Antibody Fv variants against Dictyostelium discoideum Rho GTPase-activating protein gacX

Target gacX sequence: STVEEVNIPLFLHNGFKYIIQHGLGIEGIFRIAGTKDKVKQLQMQLDKGENIDYDASKVDPVDLADLMKIYFRELPDCLLQSDQYDHFISLLTLDRLGQIQKLRELVSSLRPENREMLKQLIWFLGRIAVNSTTNKMSEENLGLVWGPNLLWKGGKAVSTTDMMELMAGAGKIKLIVTLLIEEQEHVF

Starting Fv, numbered sequentially along each chain: VH: QVQLVQSGAEVKKPGASVKVSCKASGYTFTSYYMHWVRQAPGQGLEWMGWIDPSDSWEHYNEKFKGKATMTSDTSASTAYMELSSLRSDDTAVYYCARGYDDLDAWFDYWGQGTTVTVSS VL: DIVMTQSPSTLSASVGDRVTITCKADEDIDSELAWYQQKPGKAPKLLISDASKLQSGVPSRFSGSGSGTEFTLTISSLQPDDFATYFCQQYNSYPVTFGQGTKLEIK

The predicted pose of the binder on its target:
Amino acid sequence: STVEEVNIPLFLHNGFKYIIQHGLGIEGIFRIAGTKDKVKQLQMQLDKGENIDYDASKVDPVDLADLMKIYFRELPDCLLQSDQYDHFISLLTLDRLGQIQKLRELVSSLRPENREMLKQLIWFLGRIAVNSTTNKMSEENLGLVWGPNLLWKGGKAVSTTDMMELMAGAGKIKLIVTLLIEEQEHVF
Amino acid sequence: QVQLVQSGAEVKKPGASVKVSCKASGYTFTSYYMHWVRQAPGQGLEWMGWIDPSDSWEHYNEKFKGKATMTSDTSASTAYMELSSLRSDDTAVYYCARGYDDLDAWFDYWGQGTTVTVSS
Amino acid sequence: DIVMTQSPSTLSASVGDRVTITCKADEDIDSELAWYQQKPGKAPKLLISDASKLQSGVPSRFSGSGSGTEFTLTISSLQPDDFATYFCQQYNSYPVTFGQGTKLEIK
Repeated sequence: STVEEVNIPLFLHNGFKYIIQHGLGIEGIFRIAGTKDKVKQLQMQLDKGENIDYDASKVDPVDLADLMKIYFRELPDCLLQSDQYDHFISLLTLDRLGQIQKLRELVSSLRPENREMLKQLIWFLGRIAVNSTTNKMSEENLGLVWGPNLLWKGGKAVSTTDMMELMAGAGKIKLIVTLLIEEQEHVF
Repeated sequence: QVQLVQSGAEVKKPGASVKVSCKASGYTFTSYYMHWVRQAPGQGLEWMGWIDPSDSWEHYNEKFKGKATMTSDTSASTAYMELSSLRSDDTAVYYCARGYDDLDAWFDYWGQGTTVTVSS
Repeated sequence: DIVMTQSPSTLSASVGDRVTITCKADEDIDSELAWYQQKPGKAPKLLISDASKLQSGVPSRFSGSGSGTEFTLTISSLQPDDFATYFCQQYNSYPVTFGQGTKLEIK
């Protein structure tokens, strides 16, 4: 609470800034894997509450990208809130204008801390997508990669039938995150 | 019974192109990455890159960027690798190999290999 | 690129012998290492993943150990089917790299 000047965790704030400075030209950023032991080391620093000076440590932006995805995946509940899963998925039955309107409503109903973190993340992903001719990370590619890190159903056991449903749901979550990036000026 | 069956041997002249196929069966093609590994005569193994059939994302060893192009056809459960501007030092056996994902890049199943011979 | 160095390059042994092949990485790769067996004219066959995890269908006489930068493959009692070339491979970081191979020959 003493870091009220930033509305999101400091490592994310500084991490977005670092990737904007050093990582926008990296082909496949967020899609390609970082170095496992280096990502684990960064995660251990974060878990100990240490501030990471990315410039001083010369952190590979790809390793930092993996750390960010891990952070969202390991939240106690997903950023888009698992109890809203069916509401998010159902918006895809609407036409484009209806999708944007429903998405705005769903985003405004998120917990304030989740909405602010989402807004800053989506803005950041938009900065990556603007450079997609170089980095190959279009809104759709970012949606594919980020979808499973941002939205899931509550922790149900996976069955064979649930596996097929999860794969179908992954494609839908991709579209929702793609829409968030593409239409952020109308959603936030 | 996972199987990876590759296309047959090729003899090419310098400057030509070759496209090697790798047909997968016995598993869900889009659930695993397809890697390509080459082995020049009397040499060790050299990783060339992978393709993820689920989204067609390609990742190359820097050494082979511009030389190799990896594609896949999900309706045929087949991965392809095309080598362009062939030179005599491209003579090798080329393997396709299945990996789980981009983090677990160890190869549990391999194709039988495709010999590409480049000679004038 | 992470350089993987195997020793010895060639090893002569008899049926029943215990053999050990060493693989060294020039960087810490934790346990992200696999071992392969390759016979002449054939594709490599995966033996071990995660430095020590024996793959299904691989005889229990094969074992792997190590972490960090130094790894070993051990065959506790050589069989005729084991004479082949062995490769280690790291997957800690891209590009994925292999050791140069160890040829295991009959004495």

All structures and effects on binding described here were computed, and none came from an experiment.

The VH D52Y variant was compared with the starting design, the first baseline, and its predicted binding was slightly worse. The change replaced a small acid in CDR-H2 with a bulky aromatic residue. Neither design could be placed reliably on the target, so contacts could not explain the difference. VH Asp52 was kept.

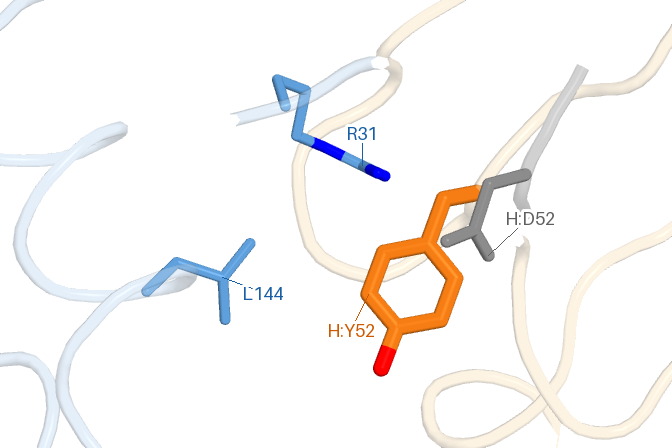
VH D52Y near target Arg31 and Leu144, with the old side chain in gray, the new one in orange and target residues in blue. The close-ups each come from a single predicted structure, whose polar contacts are dashed; the description keeps to bonds found in a majority of the models.

VH L103Y likely made the Fv a far tighter binder than the baseline. With tyrosine at this CDR-H3 position, the model settled into a defined binding mode, in which VH Tyr103 lay against target Lys36 and hydrogen-bonded to it through its own backbone. Leucine has the same backbone, so the benefit may have come from the ring, which offers a broad surface for a lysine's long hydrocarbon chain. This variant became the baseline.

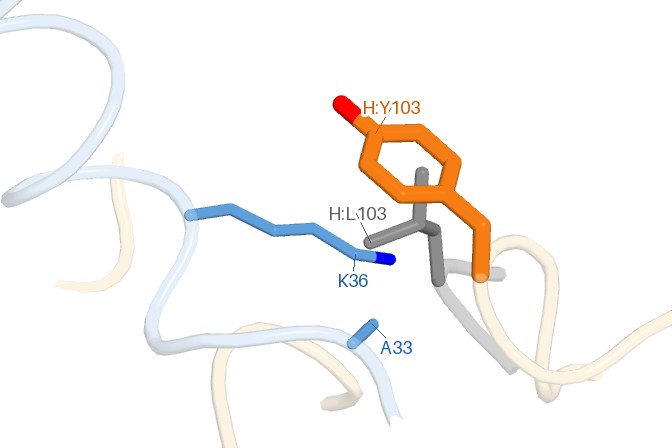
VH L103Y with target Ala33 and Lys36.

Carrying VH E58R, the Fv was probably a far weaker binder than the baseline. VH Glu58 in CDR-H2 had only grazed target Glu27 and Lys136, yet with arginine the complex had no dependable arrangement. The charge reversal may have been unfavorable near that lysine, but such faint contacts hardly explained so large a loss. The change was dropped.

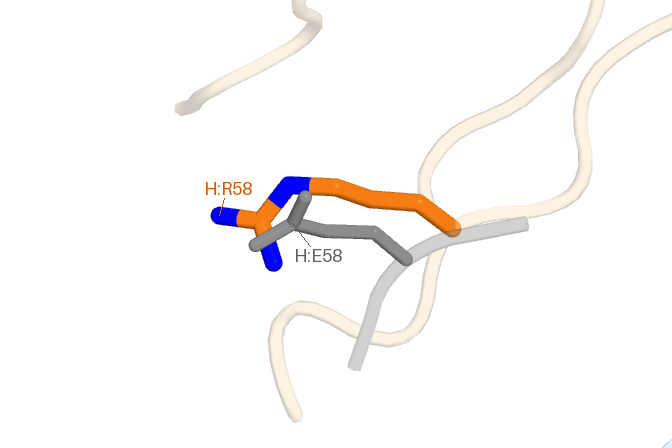
VH E58R, with no target residue close enough to be drawn.

With VL S93L, predicted binding suffered greatly. VL Ser93 in CDR-L3 had rested against target Thr35, and the leucine variant could no longer be positioned with confidence. A larger, branched side chain may not have fitted where the small polar one sat. Serine stayed.

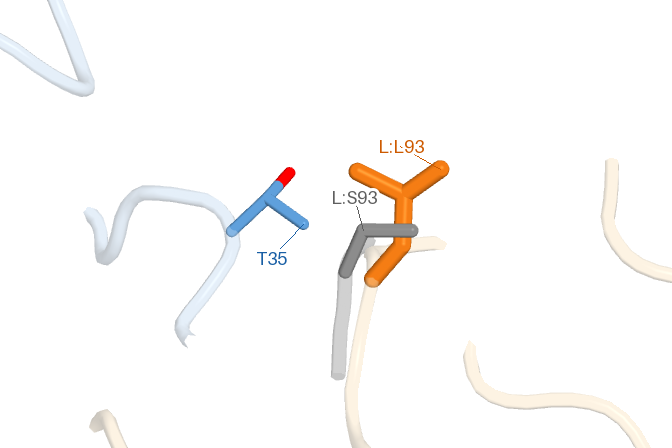
VL S93L with target Thr35.

Relative to the baseline, VL E32Y made the modelled interaction stronger. VL Glu32 in CDR-L1 had leaned on target Lys36 and formed salt bridges with both that residue and target Lys40. Tyrosine gave up the bridges but kept the packing against Lys36. An aromatic surface may have suited this lysine better than an opposite charge, which is costly to strip of water. The change joined VH L103Y in the baseline.

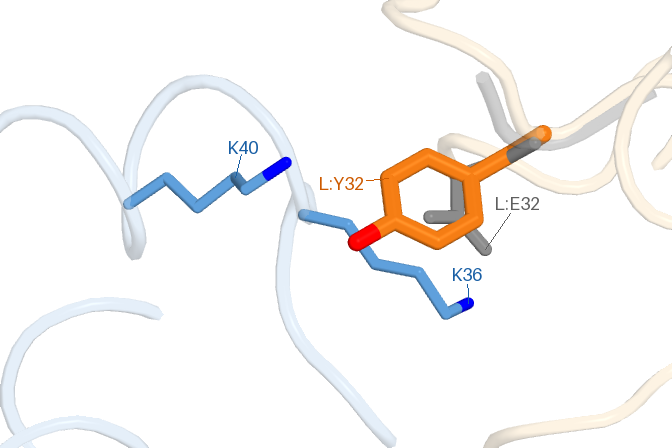
VL E32Y with target Lys36 and Lys40.

The VL D28N change was about neutral for predicted binding. VL Asp28 in CDR-L1 had sat close to another negative charge, target Asp37. Asparagine replaced that pairing with a hydrogen bond and close contact, and VL Asp30 also came up against the same target residue. The local chemistry looked more favorable but brought no clear gain, and the baseline was unchanged.

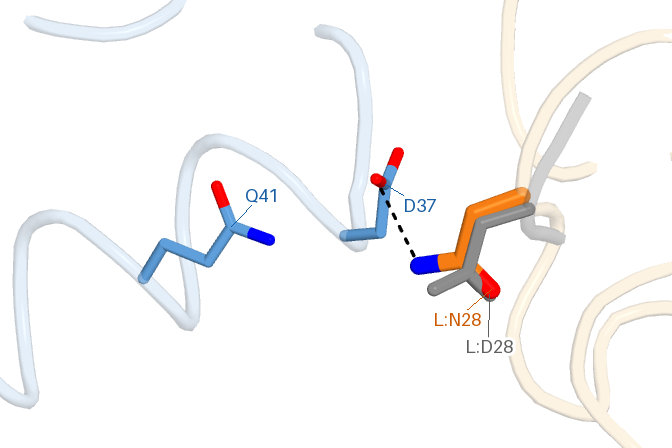
VL D28N with target Asp37 and Gln41.

Set against the baseline, the VH H59M variant was predicted to bind far worse. VH His59 in CDR-H2 had pressed against target Ile32, whereas methionine found no lasting contact. Also lost were the hydrogen bond from VH Asp102 to the backbone of target Ala33, the one from the VL Tyr91 backbone to target Lys36, and the contact of VL Tyr94 with target Ile32. New contacts from VH Tyr33 and Trp50 to target Arg31, and from VH Tyr100 to the backbone of target Thr160, did not compensate. The histidine ring may have steadied the wider interface, and it was retained in this comparison.

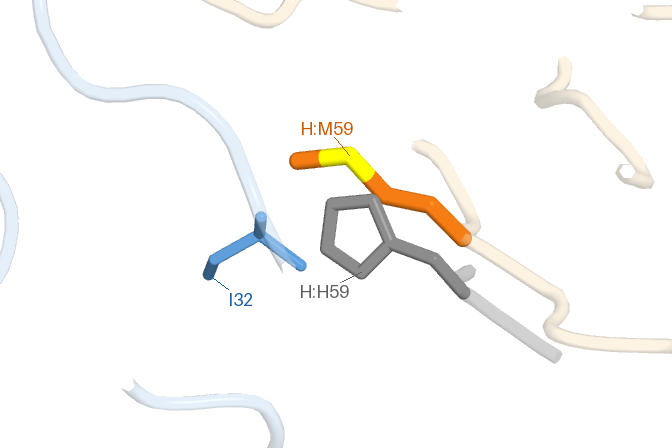
VH H59M with target Ile32.

Together, VH D55Q and VH H59W likely made the Fv a far looser binder than the baseline. In CDR-H2, VH Asp55 had formed a salt bridge with target Arg31, and VH His59 had contacted target Ile32. The double variant had no trustworthy placement. The lost charge, the bulk of tryptophan or both could have been responsible, and neither change was carried forward.

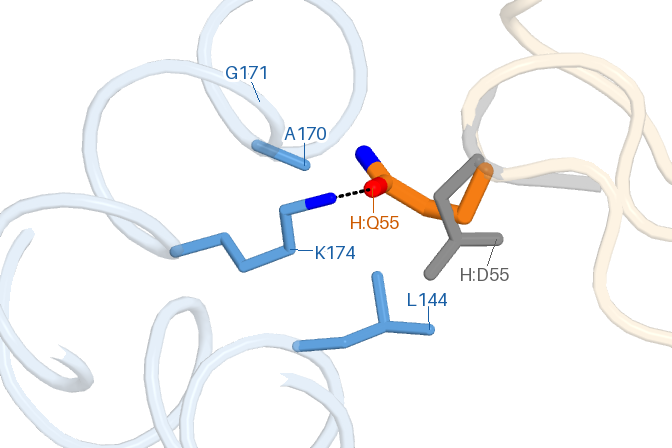
VH D55Q, with the old binder laid onto the new pose, near target Leu144, Ala170, Gly171 and Lys174.

With VH W57H, the Fv was expected to bind far more weakly than the baseline. VH Trp57 in CDR-H2 had spread across target Gly28, Arg31, Lys136, Met137 and Asn141, and with histidine the binding mode became uncertain. The smaller, more polar ring probably could not cover the same patch. Tryptophan was kept.

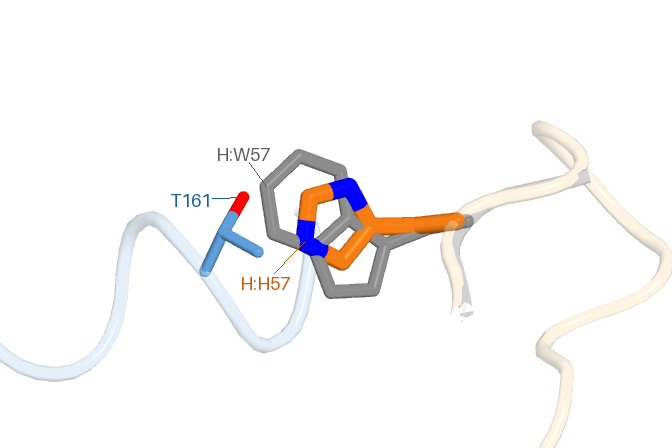
VH W57H, with the old binder laid onto the new pose, near target Thr161.

As for VL D28H, computed binding was essentially unaffected. Histidine removed the like-charge pairing with target Asp37 but only brushed that residue. Elsewhere, VL Asp30 met target Asp37 and VH Thr28 met target Met167, while VH Lys65 lost a salt bridge with target Glu27. Like the asparagine variant, this suggested that repulsion at VL Asp28 cost little. The baseline stood.

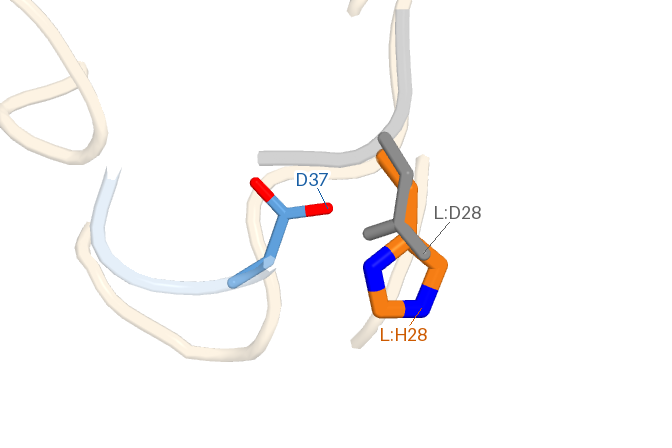
VL D28H with target Asp37.

Relative to the baseline, VH H59Y combined with VL V96W made the predicted interaction slightly stronger. VH Tyr59 preserved histidine's contact with target Ile32. In CDR-L3, VL Trp96 just reached target Lys36, where valine had made no persistent contact. VH Tyr33 gained a hydrogen bond to target Arg31, and VH Asp102 added packing against target Ala33 and a bond from its backbone to target Lys36, although VL Tyr94 lost touch with target Ile32. Neither change was tested alone, so the small gain belonged to the pair, and both entered the baseline.

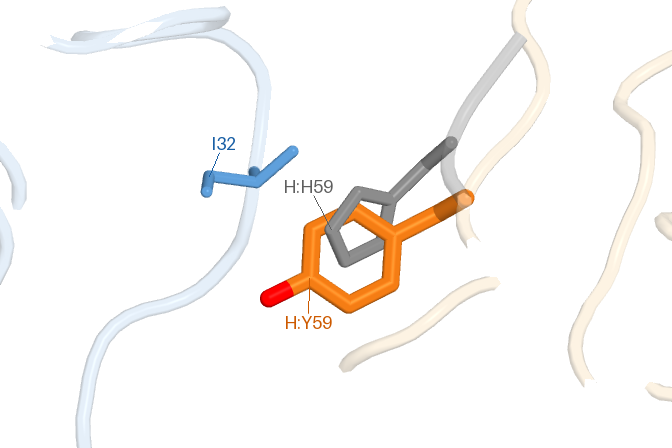
VH H59Y with target Ile32.

The VH W57Q change hurt predicted binding severely. In this baseline VH Trp57 covered target Gly28, Arg31, Lys136 and Met137, and glutamine left the Fv without a well-defined position. As with histidine, the likely cause was the loss of the broad, flat indole surface. The change was discarded.

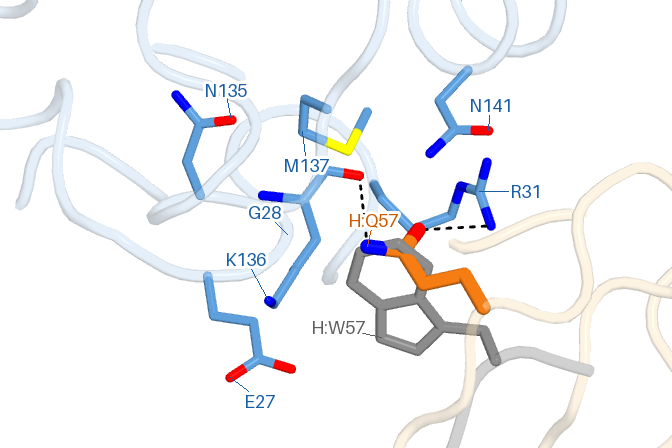
VH W57Q with nearby target residues including Gly28, Arg31, Lys136 and Met137.

Carrying VH D55E, the Fv was probably a weaker binder than the baseline. Glutamate kept the salt bridge with target Arg31 and added contact with target Leu144, so the contacts alone did not explain the loss. The longer, more flexible side chain may have held the charge less favorably. VH Asp55 remained.

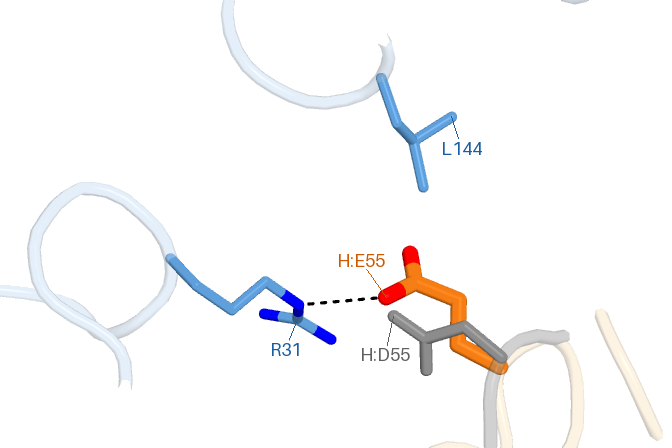
VH D55E with target Arg31 and Leu144.

The VH W50Q variant was compared with the baseline, and its computed binding was roughly equivalent. VH Trp50 in CDR-H2 had only skimmed target Arg31, and glutamine made no stable contact. VH Tyr33 lost its hydrogen bond to that arginine, while VH Asp52 gained packing against it. VH Trp57 added contact with target Ile32 and a hydrogen bond to the backbone of target Lys136. These shifts may have balanced out, and the change was not adopted.

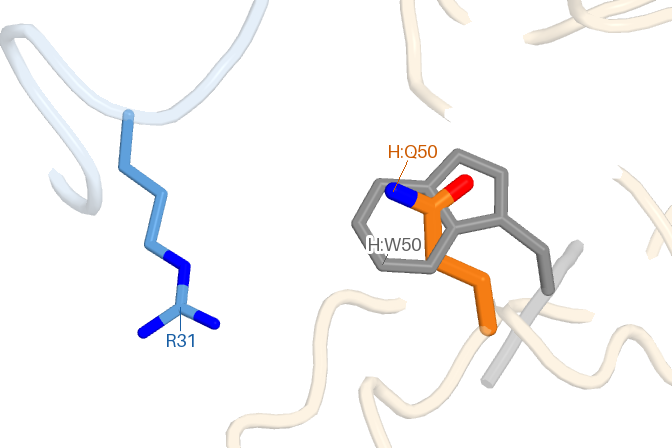
VH W50Q with target Arg31.

The best design overall carried VH H59Y, VH L103Y, VL E32Y and VL V96W. It was predicted to bind far better than the starting design, and its interface was modelled with confidence.

Final Fv sequence: VH: QVQLVQSGAEVKKPGASVKVSCKASGYTFTSYYMHWVRQAPGQGLEWMGWIDPSDSWEYYNEKFKGKATMTSDTSASTAYMELSSLRSDDTAVYYCARGYDDYDAWFDYWGQGTTVTVSS VL: DIVMTQSPSTLSASVGDRVTITCKADEDIDSYLAWYQQKPGKAPKLLISDASKLQSGVPSRFSGSGSGTEFTLTISSLQPDDFATYFCQQYNSYPWTFGQGTKLEIK

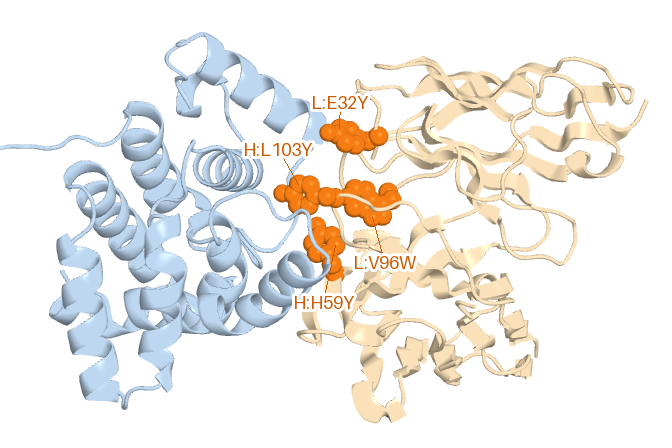
The whole final complex, with the target in pale blue, the binder in pale orange and side chains that differ from the start as orange spheres.

The predictions favored a binder that surrounded target Lys36 with aromatic side chains and backbone hydrogen bonds. Tyrosine at VH 103 gave the largest gain, and in the final model it contacted target Ala33, Lys36 and Asp66, with a hydrogen bond to the last. Tyrosine was also preferred to glutamate at VL 32. The backbones of VH Asp102, VH Tyr103, VL Tyr91 and VL Asn92 all bonded to target Lys36. Nearby, VL Asn92 hydrogen-bonded to target Asp37, VL Asp30 paired with target Lys40, and the small VL Ser93 fitted against target Thr35.

Around target Arg31, the favored design had aspartates at VH 52 and 55 for salt bridges, and tryptophan at VH 57 to span the patch extending to target Lys136 and Met137. Beside target Ile32, the models favored a single ring at VH 59, either histidine or tyrosine, the latter tested only alongside VL Trp96.

The predictions argued against shrinking VH Trp57, lengthening VH Asp55, or placing arginine at VH 58, methionine at VH 59 or leucine at VL 93. They also disfavored VH D55Q combined with H59W. VL 28 and VH 50 tolerated the changes tried, but offered no clear gain in predicted binding.